Binding of a minibinder to a DUF479 domain-containing protein

The target is a DUF479 domain-containing protein from Cyanophyceae.

Target sequence: MNYLAHLFLAKNTPESQIGNLLGDFVKGYLEQYETIYSHEIIQGIKTHRQVDCFTDTHPIYLRSKNRISNSHRRLAGIIIDICYDHFLANHWNLFAYENLDVFVQKIYIILQKNQEILPDRLQKILPKIISENWLSSYKNLSGINLSFVRLSKRLKRENNLATAGNELIKNYTEIESDFLTFFPEVINYVKNLSNIKSG

Starting binder sequence: MRTPEELALAFAIFRAAKAGRISNSPEEVQRIIAESFRYKDDLEAAREFLVRNGLSEEVAREVLEEYLRLRRELR

Here is the predicted structure of the unmutated complex.
């Protein structure tokens, strides 16, 4: 899953939301970040990694990846992660009380207020994330296509990710059904992580 | 984020609408979902609410059966 899903699955605190986003921007052993980030931010990064592990091994997620054609097969994980953010944005009212745009604007304010502690890579792209409204744009096919184009340019290796919007169009109803079956299980998984830790 | 009970009820209603079992408009289905949450703990009141808002007795029963099934899975 990508940025929007991880932000949605966070606890409703700025630090949890920051931590769950940072999982895409920090690598390696978390001990090195414990001197920089609060406990709740570190827990957010851990939750992000646990959600990715749960997702990457899940039969429904693997089924979604298997729908991707051979021409995009090496990128199937990236493609399905972005497709799932599309369906989360598209079906937002099933999962949340708050309007998607209101949620997204609150996230942008949190990220701007905490800009100095964000990893350099995130600081550099944050103005574009906000001005181009990346998180809300997931709800539209045009926004998803732009996300594939932007990510294609960031990958160091030559790739065909910029055309991956065709995979979503081809498999739209099937991937939609997969997401709607899968995402309640992720929500339950994250809820149970909190209960275990509170133990 | 919606609670497990709210998710189960929202999904039960949404799936019936997507299957063509509810004749209400998409906007009315969203309203029915939002208003249904107050009945999550009272199945008789939930059934009456759904029928009052245009579901047949049969579809209301099927929705609540699905709600209970999903609620158990999400706990």
């Amino acid at each position: 899953m990508n940025y929007l899903a991880h932000l949605f699955l966070a606890k409703n605190t700025p630090e949890s939301q920051i931590g769950n986003l940072l999982g895409d921007f920090v690598k390696g052993y978390l001990e090195q970040y414990e001197t920089i980030y609060s406990h709740e931010i570190i827990q957010g990064i851990k939750t992000h990694r646990q959600v990715d592990c749960f997702t990457d091994t899940h039969p429904i997620y693997l089924r979604s990846k298997n729908r991707i054609s051979n021409s995009h097969r090496r990128l199937a994980g990236i493609i399905i992660d972005i497709c799932y953010d599309h369906f989360l944005a598209n079906h937002w009212n099933l999962f949340a009380y708050e309007n998607l745009d209101v949620f997204v604007q609150k996230i942008y304010i949190i990220l701007q207020k905490n800009q100095e502690i964000l990893p350099d890579r995130l600081q550099k792209i944050l103005p574009k994330i906000i001005s181009e409204n990346w998180l809300s744009s997931y709800k539209n096919l045009s926004g998803i296509n732009l996300s594939f184009v932007r990510l294609s340019k960031r990958l160091k290796r030559e790739n065909n990710l910029a055309t991956a919007g065709n995979e979503l169009i081809k498999n739209y109803t099937e991937i939609e059904s997969d997401f709607l079956t899968f995402f309640p299980e992720v929500i339950n998984y994250v809820k149970n992580l909190s209960n275990i830790k509170s133990g | 984020m919606r609670t497990p009970e709210e998710l189960a009820l929202a999904f039960a209603i949404f799936r019936a609408a997507k299957a063509g079992r509810i004749s209400n408009s998409p906007e009315e289905v969203q309203r029915i979902i939002a208003e249904s949450f107050r009945y999550k703990d009272d199945l008789e009141a939930a059934r009456e609410f759904l029928v009052r808002n245009g579901l047949s007795e049969e579809v209301a029963r099927e929705v609540l059966e699905e709600y209970l099934r999903l609620r158990r899975e999400l706990r």

All structures and binding effects described here are computed, not measured.

1. The starting design serves as the template, meaning the best design so far. F14Y adds a hydroxyl to the binder's Phe14, which lies in helix 1 against target His91, Leu94 and Leu180. The mutation is predicted to hurt binding. No reliable bound structure emerges, so the cause is unclear.

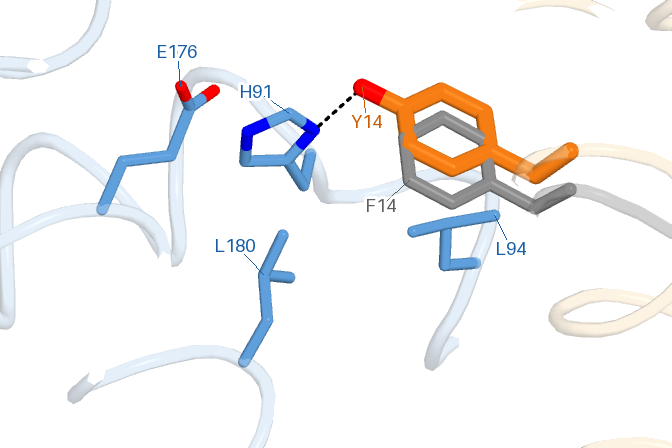
F14Y near target His91, Leu94, Glu176 and Leu180, with the old side chain gray, the new one orange and target residues blue. These views use one predicted model apiece and draw its polar contacts as dashes; the text follows the consensus of the predictions, so the two can differ.

2. L7Y, K18Y and R75Q come together. In binder helix 1, Leu7 contacts target Phe95 and Ile187, and Lys18 forms a salt bridge with target Glu176; the terminal Arg75 has no stable partner. Predicted binding is down against the template, and the variant cannot be placed with confidence. Crowding at position 7 or loss of the charge at 18 could be responsible.

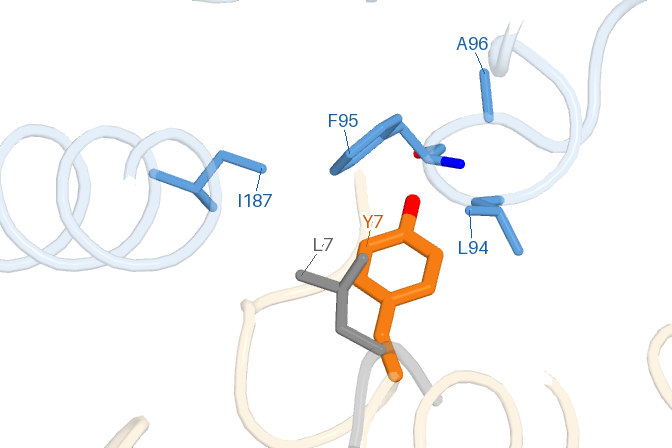
L7Y, overlaid on the template's pose, with target Leu94, Phe95, Ala96 and Ile187.

3. This variant combines T3D, F11V and E73R. The binder's Thr3, in the opening loop, grazes target Tyr97; its Phe11, in helix 1, rests on target Phe95, Leu180 and Pro184; and its Glu73, in helix 4, grazes target Asn188. The prediction: a far better binder, which becomes the template. Asp3 now brushes target Lys191, Val11 contacts target Leu180, and Arg73 forms a salt bridge with target Glu185. The binder's Pro4 settles on target Ile187 and Asn188, although its Arg2 loses some hydrogen bonds. Better charge pairing and reduced bulk may both contribute, but their effects cannot be separated.

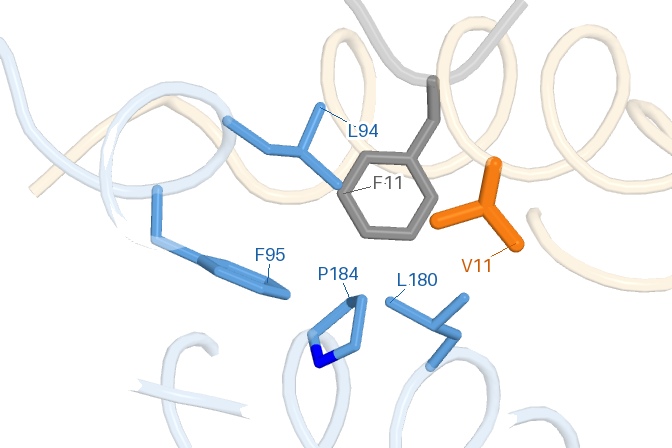
F11V with target Leu94, Phe95, Leu180 and Pro184.

4. I33L shifts the branch point of a helix 2 side chain that only just reaches target Leu94. The variant's computed affinity is lower than the template's. Leu33 makes no lasting contact, and links from binder Arg15 to target Ser177 and from binder Leu70 to target Thr181 disappear. Isoleucine may help position the binder's helices.

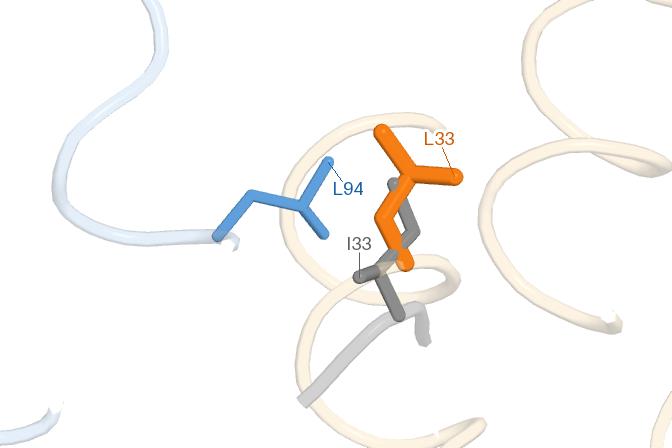
I33L beside target Leu94.

5. M1F replaces the binder's first residue, which nestles against target Phe8, Leu9, Ile187 and Lys191. It is likely a large setback for predicted binding. No dependable complex is obtained; perhaps a rigid ring cannot fit where flexible methionine does.

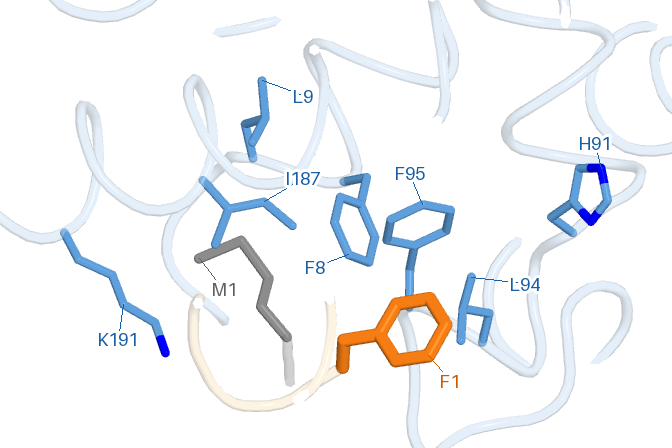
M1F, overlaid on the template's pose, with target residues including Phe8, Leu9, Ile187 and Lys191.

6. R75G removes the binder's last side chain, which has no persistent contact with the target. Adding this mutation should leave binding about the same, and it is not carried forward. Gly75 also finds no partner, consistent with a position that contributes little.

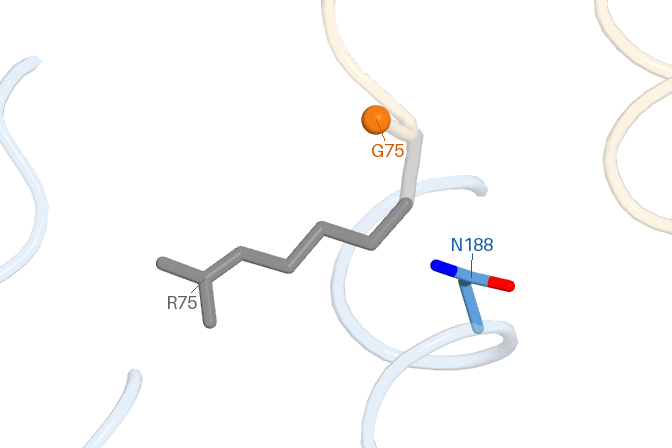
R75G with target Asn188.

7. Consider E6M, in helix 1, where the binder's glutamate lightly touches target Tyr97. It is predicted to hurt binding. Methionine touches that ring just as lightly, while binder Met1 loses target Leu9 and binder Arg2 gains a hydrogen bond to the backbone of target Asn93. These mixed shifts do not clearly explain the result.

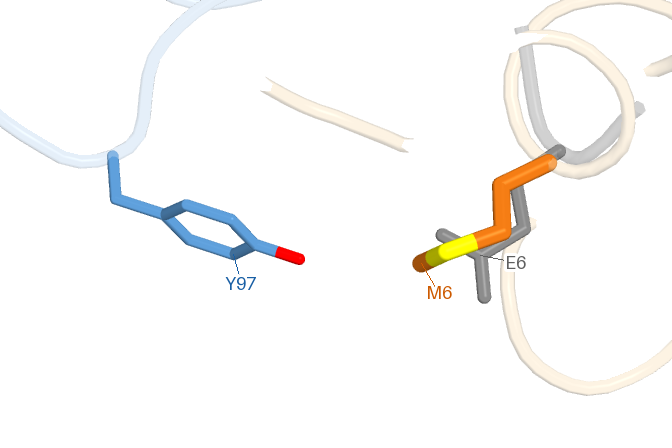
E6M beside target Tyr97.

8. K18H replaces the helix 1 lysine that pairs with target Glu176. Modelled binding is down relative to the template. His18 lies against target Thr173, Glu176 and Ser177 and hydrogen-bonds to the glutamate, while contacts around the binder's opening loop rearrange. A shorter, mostly neutral side chain probably cannot make up for the salt bridge, even though it touches more of the target.

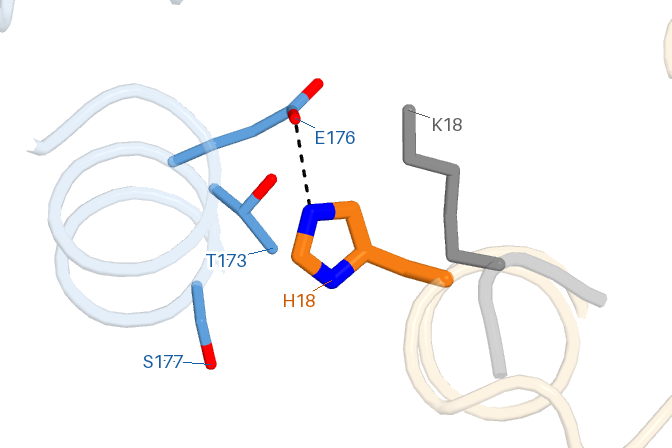
K18H with target Thr173, Glu176 and Ser177.

9. V11T swaps a methyl for a hydroxyl where binder helix 1 meets target Leu180. The prediction: a far worse binder. Thr11 still contacts that leucine, though binder Met1 loses target Leu9. Since the side chain's shape hardly changes, the likely cost is taking a polar group out of water and setting it against hydrocarbon.

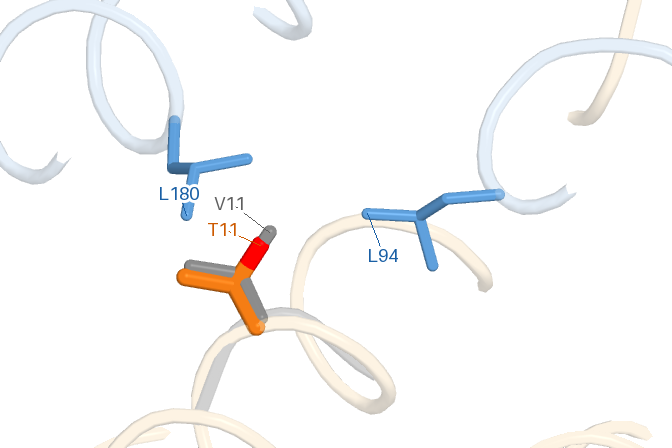
V11T with target Leu94 and Leu180.

10. P4A, F49Y and L74R alter binder helices 1, 3 and 4, respectively. Pro4 sits on target Ile187, Asn188 and Lys191, and Leu74 on target Pro184, Glu185 and Asn188, while Phe49 has no regular target contact. The variant's predicted affinity is far below the template's, and its placement is uncertain. Loss of nonpolar packing at positions 4 and 74 is plausible, but no single mutation can be blamed.

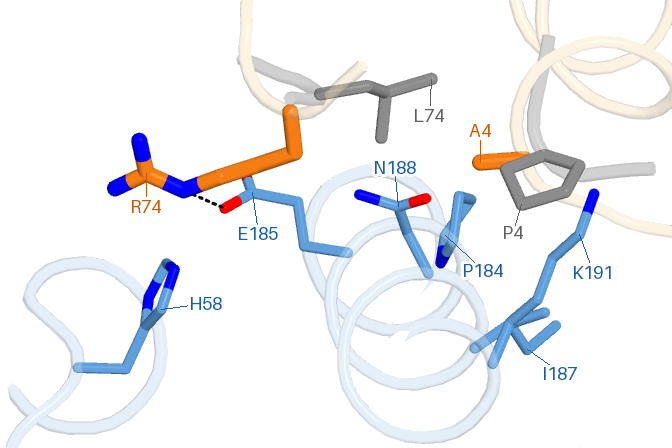
L74R and P4A with target His58, Pro184, Glu185, Ile187, Asn188 and Lys191.

11. F14Y is applied to the current template, whose Phe14 contacts target His91, Glu176 and Leu180. By prediction it is an improvement, and the variant becomes the template. Tyr14 keeps those contacts and adds a hydrogen bond to target Glu176, while binder Arg2 regains one to the backbone of target Ala96. The same mutation was unfavorable in variant 1, so the intervening mutations may have seated the ring where its hydroxyl can find a partner.

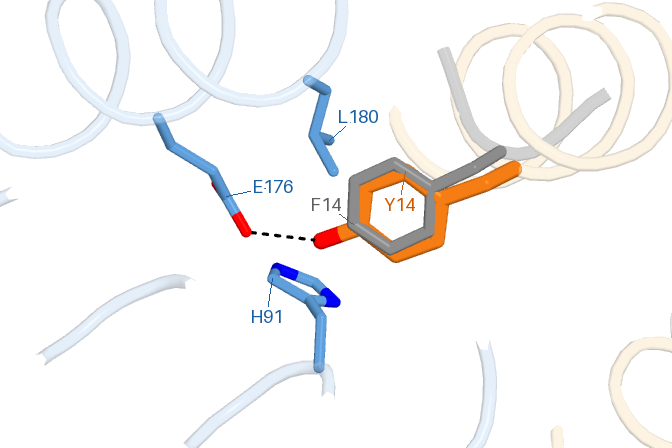
F14Y with target His91, Glu176 and Leu180.

12. R2M changes the binder's loop arginine, which hydrogen-bonds to the target backbone from Asn93 to Ala96 and leans on target Phe95 and Tyr97. Adding it is expected to make binding far weaker. Met2 lies against target Phe95, Ala96 and Tyr97 without those bonds, and binder Tyr14 switches its hydrogen bond from target Glu176 to His91. Arginine probably anchors the loop by donating to backbone carbonyls, which methionine's side chain cannot do.

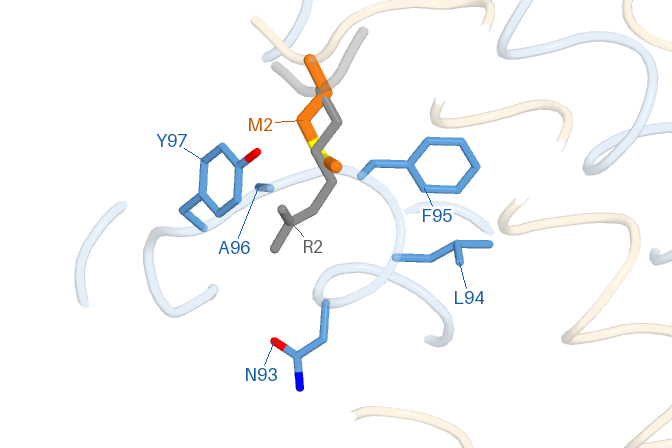
R2M with target Asn93, Leu94, Phe95, Ala96 and Tyr97.

13. Take K18T, which shortens the binder side chain salt-bridged to target Glu176. It is predicted to hurt binding greatly. Thr18 holds no contact with the target, and binder Arg2 loses its bond to target Ala96. As with histidine, the result suggests that this position needs both reach and positive charge.

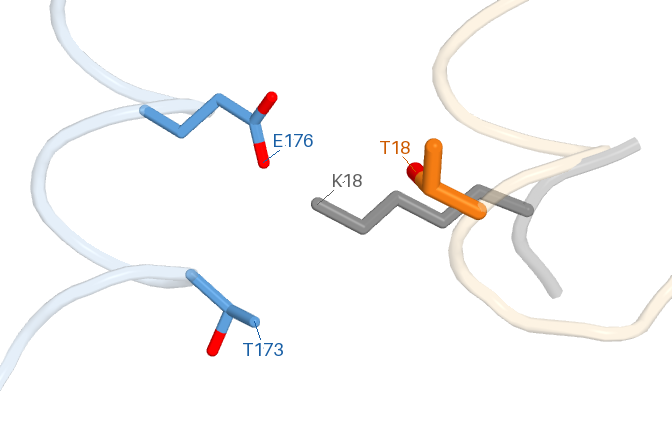
K18T with target Thr173 and Glu176.

14. V11I adds a carbon to the binder valine resting on target Leu180. Computed binding is up, and this variant becomes the template. Ile11 keeps the contact, while binder Pro4 reaches target Pro184 and binder Phe37 reaches target Leu94. Isoleucine seems to fill this nonpolar site better than valine, without the bulk of phenylalanine or the polarity of threonine.

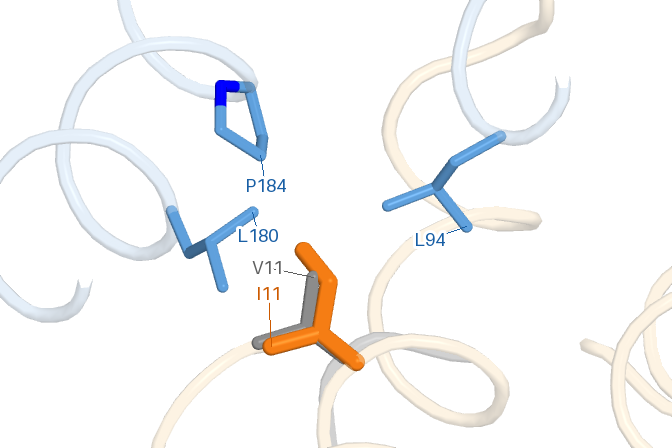
V11I with target Leu94, Leu180 and Pro184.

15. A10M, R15K and K18R all fall in binder helix 1. Ala10 skims target Leu94, Arg15 hydrogen-bonds to target Ser177 and Thr181, and Lys18 pairs with target Glu176. The prediction: a worse binder. Met10 now presses on the leucine and Arg18 preserves the salt bridge, but Lys15 bonds only to the threonine. Losing target Ser177 may outweigh the added packing, although any of the mutations could contribute.

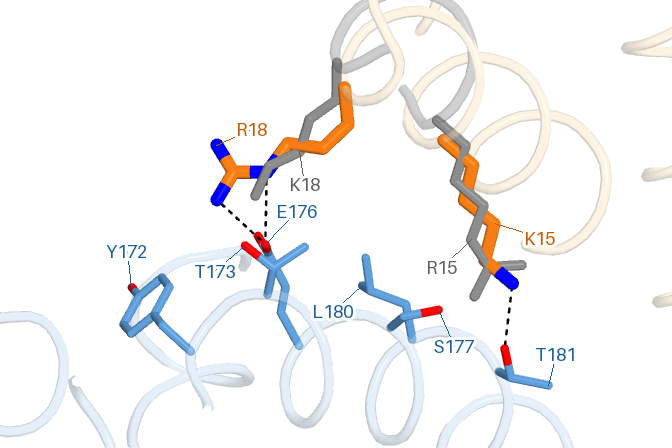
R15K and K18R with target Tyr172, Thr173, Glu176, Ser177, Leu180 and Thr181.

16. L70F, R73N and L74Y remodel binder helix 4. Leu70 and Arg73 touch target Thr181, the arginine also pairs with target Glu185, and Leu74 meets target Pro184, Glu185 and Asn188. The variant's modelled affinity is far lower than the template's. Both new rings keep the leucines' packing partners, but Asn73 disengages and binder Ile11 loses target Leu180. The missing salt bridge and the added bulk are both possible causes.

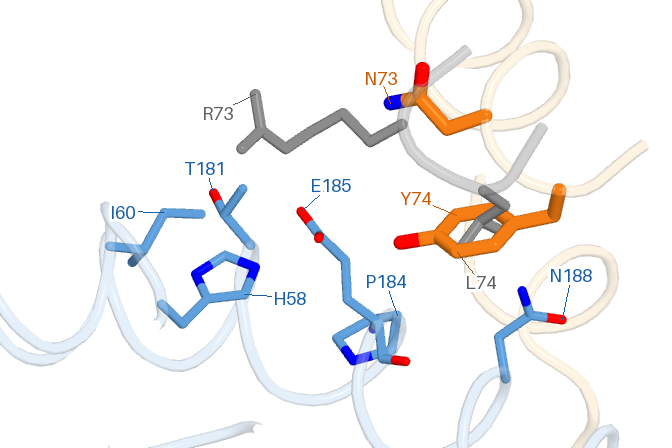
L74Y and R73N with target His58, Ile60, Thr181, Pro184, Glu185 and Asn188.

17. L7A trims the helix 1 leucine that contacts target Leu94, Phe95 and Pro184. It is likely an improvement in predicted binding, and it is kept. Ala7 touches only target Phe95, which binder Ile11 now also reaches. Binder Arg2 gains a hydrogen bond to the backbone of target Asn93 and contact with target Ala96. A small residue may let its neighbors settle closer, which also fits the poorer showing of the variant containing L7Y.

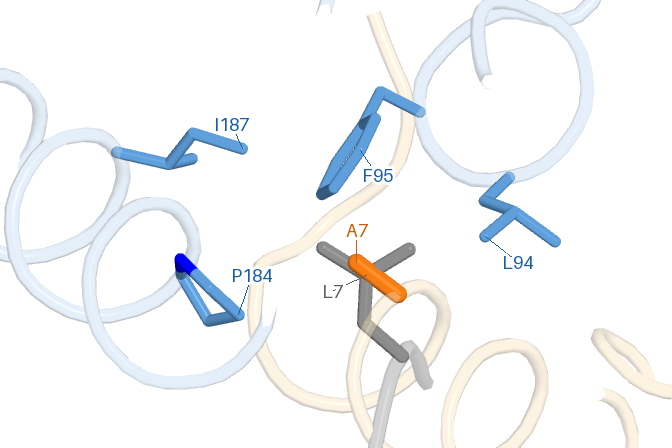
L7A with target Leu94, Phe95, Pro184 and Ile187.

The best design overall is variant 17, which carries T3D, L7A, F11I, F14Y and E73R relative to the start. It is predicted to bind far better than the starting design, and its interface is modelled with confidence.

Final binder sequence: MRDPEEAALAIAIYRAAKAGRISNSPEEVQRIIAESFRYKDDLEAAREFLVRNGLSEEVAREVLEEYLRLRRRLR

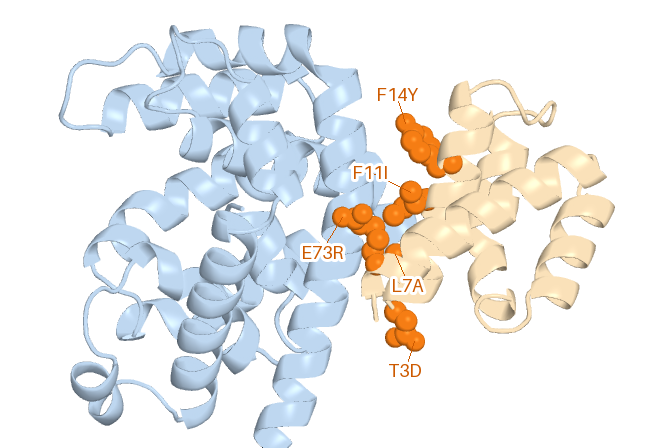
The final complex, with the target pale blue, the binder pale orange and side chains that differ from the start as orange spheres.

The predictions favor a binder whose opening loop and helix 1 carry most of the interface. Flexible Met1 and compact Pro4 pack around target Ile187, Arg2 bonds to the target's loop backbone, and Asp3 pairs with target Lys191. The target's nonpolar patch of Phe95, Leu180 and Pro184 is best met by a small residue at binder position 7 and a medium aliphatic one at 11.

Around this patch, the models favor matched polar groups: binder Lys18 and, in this setting, Tyr14 for target Glu176; binder Arg15 for target Ser177 and Thr181; and binder Arg73 for target Glu185. The binder's Ile33, Leu70 and Leu74 complete the packing. The predictions argue against a ring at position 1, loss of arginine at 2, a polar group at 11 and a short, neutral residue at 18. Less certainly, since these were tested only in combination, they also disfavor aromatic bulk at 7, 70 and 74.